Target, the bacterial damage-inducible protein DinB: MREIIIRNMKDRFNVLNELAKSLTQEQFCSKLDVPKSKSVEEHLWCIIGARESYFRALLAGQWQGFHCSLADDSDQSNYERALQETQARFDRVLCDVHWSESTEKLLASLYEHEVMHEGQMIRLVYGLGLEMPQSSQWA

Starting nanobody, numbered sequentially along the chain: QVQLQESGGGLVQAGGSLRLSCAASGSSFSFDYMTWYRQAPGKQREWVATMLIFGSKFYASSVEGRFTLSRDNAKNTVYLQMNSLKPEDTAVYYCNLALSKGEYWGQGTQVTVSS

Every structure here, and every gain, loss or tie in binding, is computed rather than measured.

## Trial 1

Suppose Y33Q, F54W and S100G were present. Would the nanobody bind more poorly?

Prediction: Yes, far more poorly. In CDR1, Y33 packs against target C46, W63, F66 and H113 and hydrogen-bonds to H113; glutamine keeps only F66. Binder W54 adds target H113, while G100 loosens contact with target E42. Losing the tyrosine ring may matter most, though no mutation is isolated.

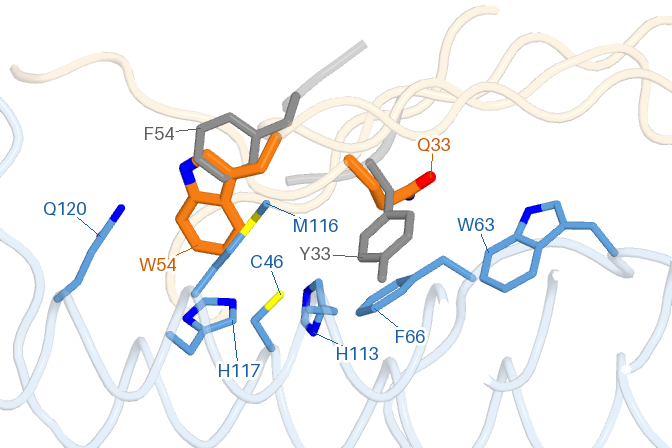
Y33Q and F54W near target W63, F66, H113 and M116, with old side chains gray, new ones orange and target residues blue. Each close-up shows one of several predicted models, with close polar atoms joined by dashes; some don't hold up in repeat predictions, and the text doesn't count them.

## Trial 2

Might the Y33L, T50V, F58Y variant be expected to bind more poorly?

Prediction: Yes, much more poorly. Binder L33 reaches target W63 and F66 but loses C46 and H113. In CDR2, V50 lacks the hydroxyl through which threonine hydrogen-bonds to target W63. New hydrogen bonds, including binder Y58 to target S109, apparently cannot compensate.

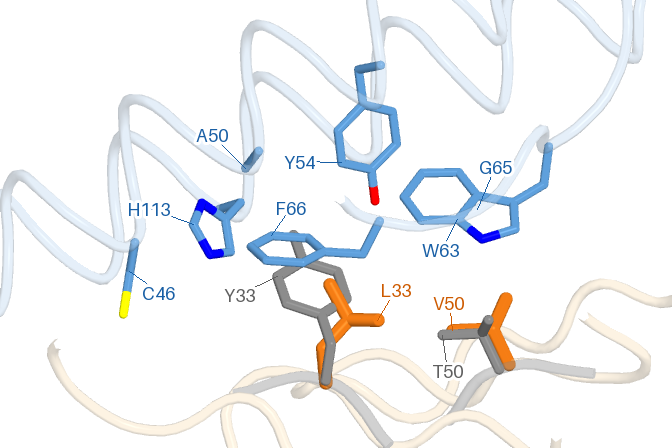
Y33L and T50V near target C46, W63, F66 and H113.

## Trial 3

Does F54L give better predicted affinity than the baseline, the best design so far?

Prediction: No, poorer affinity. Leucine keeps this CDR2 position's contact with target M116 and adds E112, so the contacts leave the decline unexplained.

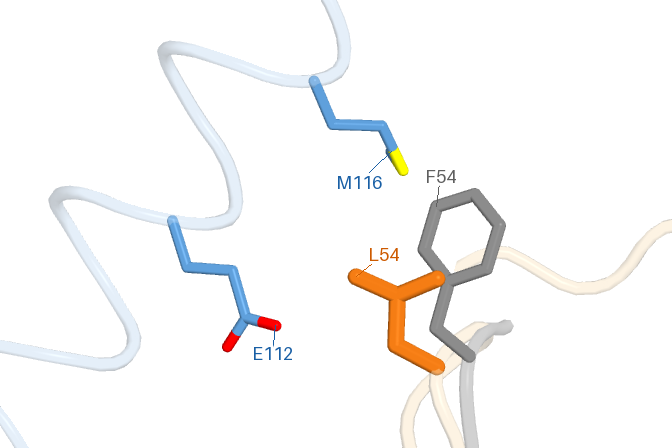
F54L near target E112 and M116.

## Trial 4

Are Y33W, A98F and K101F together expected to enhance or reduce affinity?

Prediction: They should reduce it sharply, and the model cannot place the binder reliably. In the baseline's CDR3, A98 lies against target W45 and F66, and K101 forms a salt bridge with target E41. Added bulk or the lost charge could be responsible.

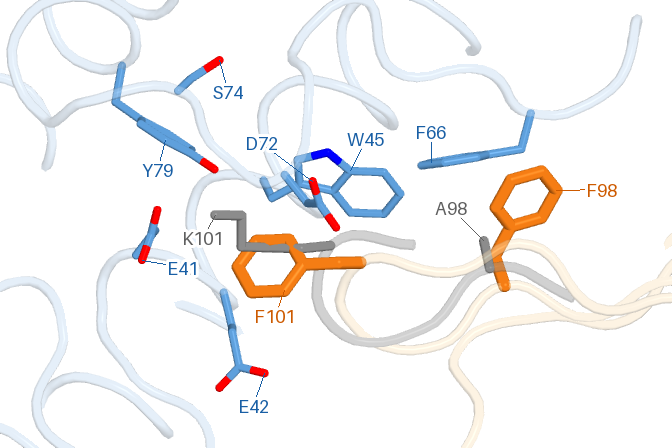
K101F and A98F near target E41, E42, W45 and F66.

## Trial 5

Suppose Y33R were present. Would binding weaken?

Prediction: Yes, greatly, and no dependable binding mode emerges. A flexible, charged arginine probably suits the largely aromatic pocket of target W63, F66 and H113 much less than a ring does.

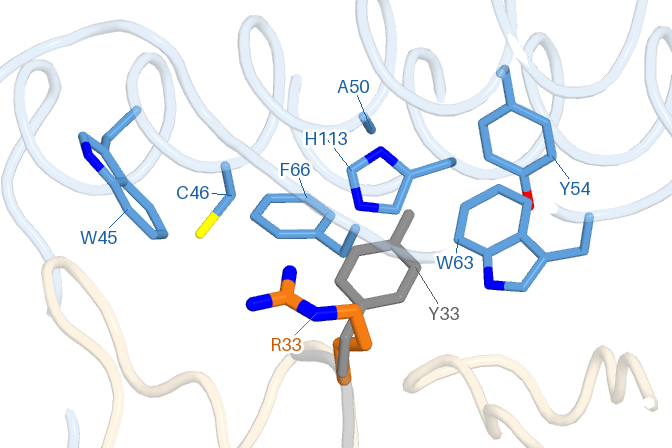
Y33R near target C46, W63, F66 and H113.

## Trial 6

Might the S28L, D32F variant be expected to bind more poorly?

Prediction: Yes, far more poorly. In CDR1, D32 pairs with target K38 and touches C46, whereas phenylalanine finds no stable partner. The lost salt bridge plausibly outweighs a new backbone hydrogen bond from binder L28 to target K36.

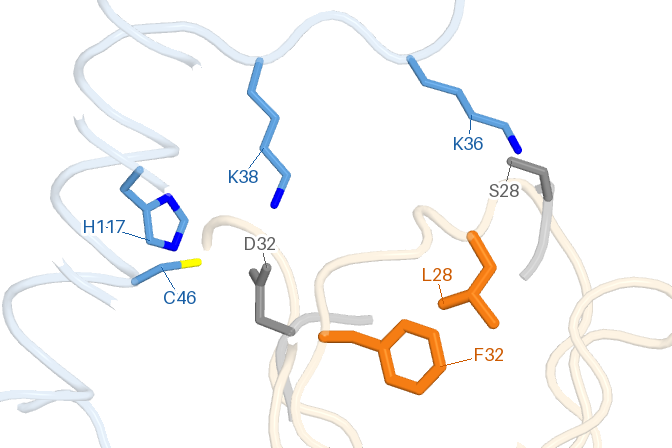
D32F and S28L near target K36, K38 and C46.

## Trial 7

Do Y33P and L52V improve predicted affinity over the baseline?

Prediction: No, affinity falls. Binder P33 retains target C46 and F66 but gives up W63 and H113. Binder V52 picks up W63, yet the nanobody shifts and its K101 loses the salt bridge to target E41.

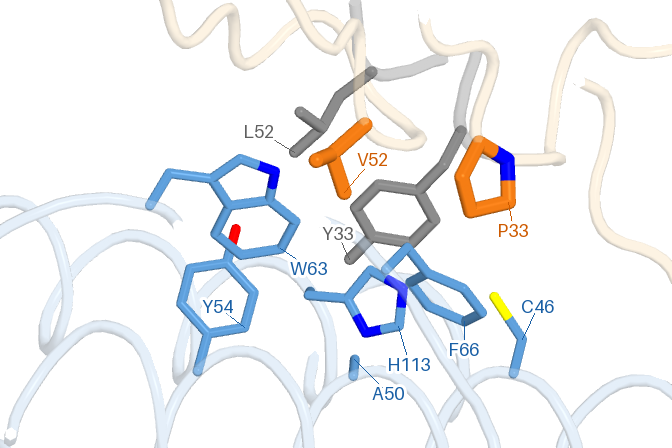
Y33P and L52V near target C46, W63, F66 and H113.

## Trial 8

Is G102R expected to enhance or reduce affinity?

Prediction: It should enhance it. This CDR3 glycine only grazes target W45, while arginine forms a salt bridge with D72 in a target loop, and binder K101 now touches D72 too. The added charge pair likely explains the gain. G102R joins the baseline.

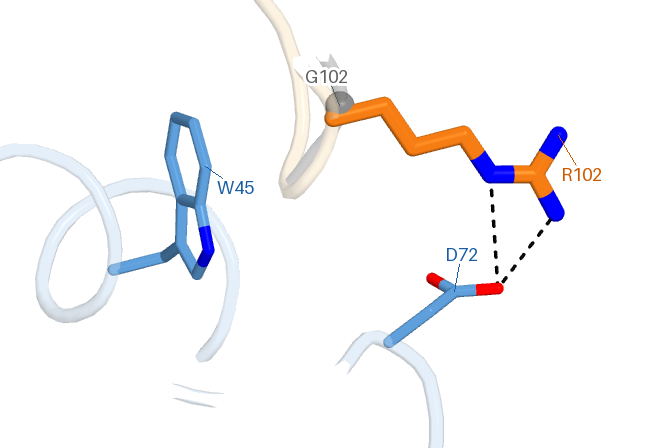
G102R near target W45 and D72.

## Trial 9

Suppose Y33S and T50W were present. Would the nanobody become a poorer binder?

Prediction: Yes, a much poorer one. Binder S33, probably too short, loses all the tyrosine's contacts. Binder W50 rests against target Y54 and W63 but lacks threonine's hydrogen bond. The salt bridge from binder R102 to target D72 also disappears.

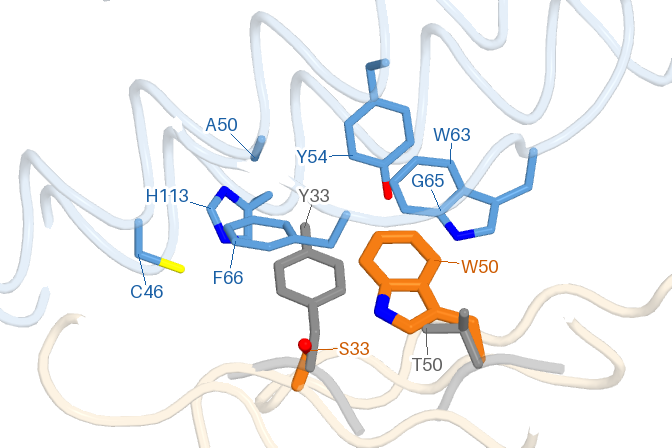
Y33S and T50W near target Y54, W63, F66 and H113.

## Trial 10

Might the T50Y, F58E, R102V variant be expected to bind more poorly?

Prediction: Yes, by a wide margin. Binder Y50 loses the hydrogen bond to target W63, and V102 cannot pair with target D72. Binder E58 trades aromatic packing on target Y54 and W63 for a salt bridge with K105. Any of these could contribute.

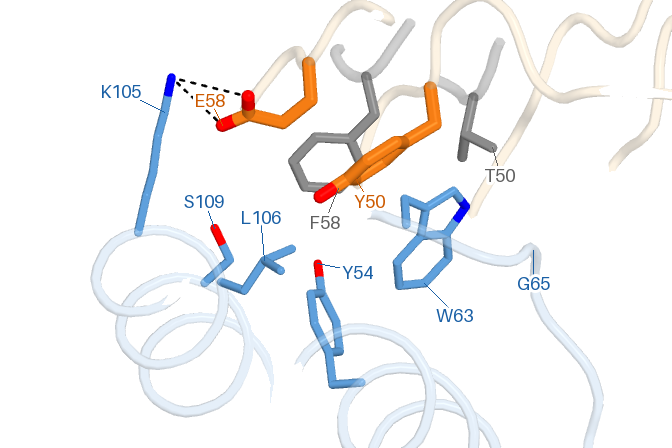
F58E and T50Y near target Y54, W63 and K105.

## Trial 11

Do Y33W and S56K give better predicted affinity than the baseline?

Prediction: Yes, better affinity. Binder W33 loses the hydrogen bond to target H113 but keeps tyrosine's packing and extends it to A50 and Y54. In CDR2, where S56 had no lasting contact, lysine hydrogen-bonds to target S109 and pairs with E112. Either mutation may help, and both are carried forward. Tryptophan alone therefore seems unlikely to explain trial 4.

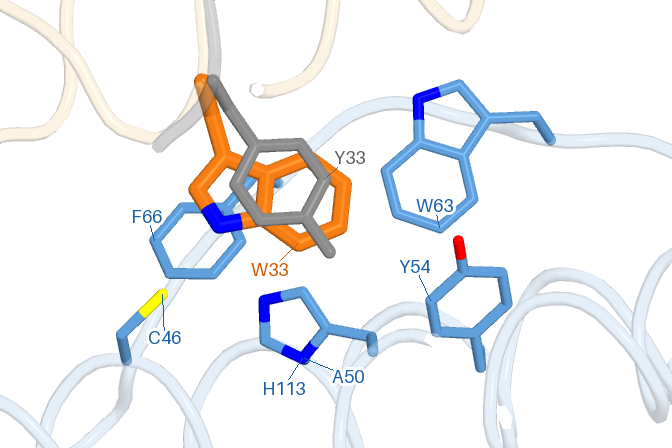
Y33W near target A50, Y54, W63, F66 and H113.

## Trial 12

Are S30K and D32S expected to enhance or reduce affinity?

Prediction: They should reduce it. Neither new binder side chain holds on to the target, and the salt bridge to target K38 is lost. Removing an acid and adding a base probably suits the loop bearing target K36 and K38 poorly.

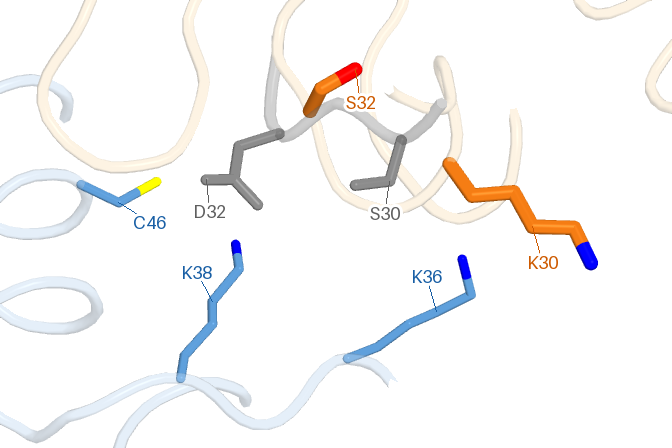
D32S and S30K near target K36, K38 and C46.

## Trial 13

Suppose F29L, I53V and R102K were present. Would binding suffer?

Prediction: No, it stays about the same, and the baseline stands. Binder F29 and I53 had only marginal contacts to lose. Binder K102 keeps the positive charge but merely brushes target D72, so that particular salt bridge seems dispensable here.

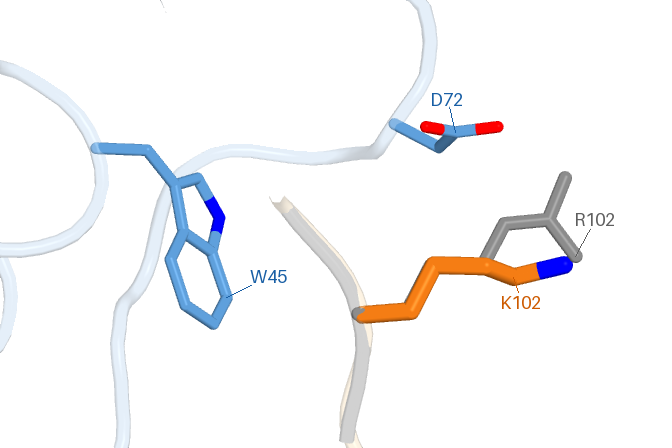
R102K near target W45 and D72.

## Trial 14

Might the L52D, I53E, L99I variant be expected to bind more poorly?

Prediction: No, it should bind better. Binder I53 only skimmed target M116, whereas glutamate hydrogen-bonds to H117, and neighboring binder F54 gains target H113 and H117. Binder D52 and I99 make little or no contact, and W33 loses target C46 and Y54. Closer engagement of the histidines may explain the gain. All three mutations enter the baseline.

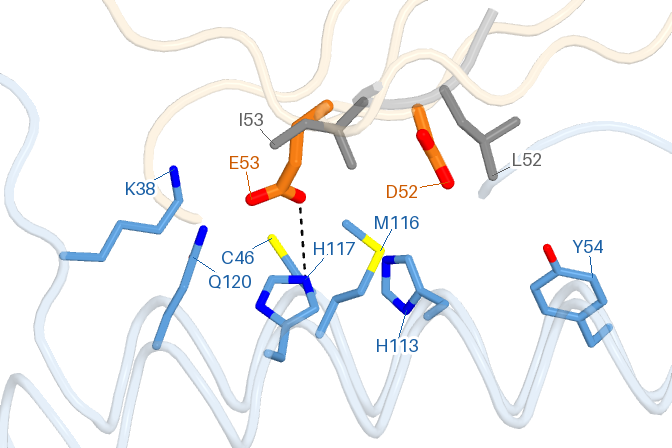
I53E and L52D near target H113, M116 and H117.

## Trial 15

Do S30E and A98L improve on the baseline's predicted affinity?

Prediction: No, affinity drops. Binder E30 gains a salt bridge with target K36 but loses serine's hydrogen bond to K38. Binder L98 keeps target F66 but loses W45, and K101 moves from target E42 and W45 toward D72. Leucine may be too bulky here, though it is not tested alone.

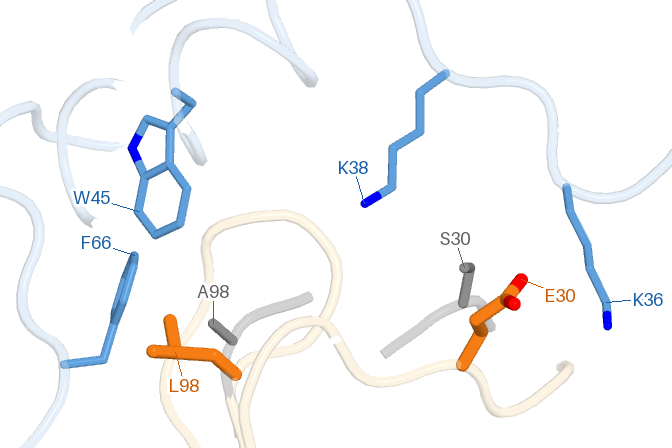
A98L and S30E near target K36, K38, W45 and F66.

## Trial 16

Is F54M expected to enhance or reduce affinity?

Prediction: Neither, so the baseline stands. Methionine keeps target H113 and M116, exchanging H117 and Q120 for E112. A long, flexible nonpolar chain can apparently stand in for the ring.

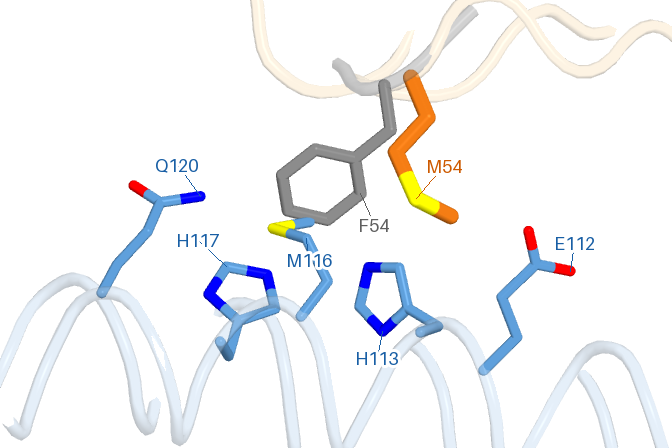
F54M near target E112, H113, M116, H117 and Q120.

## What the target wants

The best design comes from trial 14, carries Y33W, L52D, I53E, S56K, L99I and G102R, and is predicted to bind far better than the start.

Final sequence: QVQLQESGGGLVQAGGSLRLSCAASGSSFSFDWMTWYRQAPGKQREWVATMDEFGKKFYASSVEGRFTLSRDNAKNTVYLQMNSLKPEDTAVYYCNLAISKREYWGQGTQVTVSS

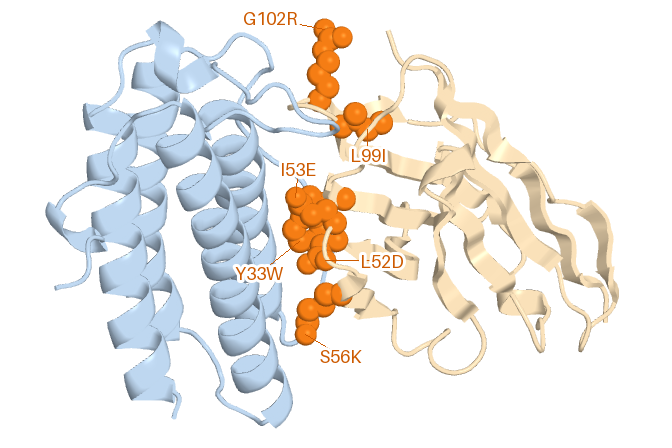
The final complex, with the target pale blue, the binder pale orange and side chains that differ from the start as orange spheres.

The predictions favor tyrosine or tryptophan at binder position 33, against target W63, F66 and H113. Binder W47, T50 and F58 also surround W63, with T50 supplying a hydrogen bond. Phenylalanine or methionine suits binder position 54 beside target M116, and alanine fits position 98 against target W45 and F66.

Around this core, they favor complementary polar groups: binder D32 with target K38, K56 with target E112, K101 with target E41, and a basic residue at 102 near target D72. Binder E53 and E103 hydrogen-bond to target H117 and H67, respectively.

They disfavor nonaromatic residues at binder position 33 and leucine at 54. Replacing binder D32, T50, F58 or K101, or enlarging A98, also looks risky, although those changes appear only alongside other mutations.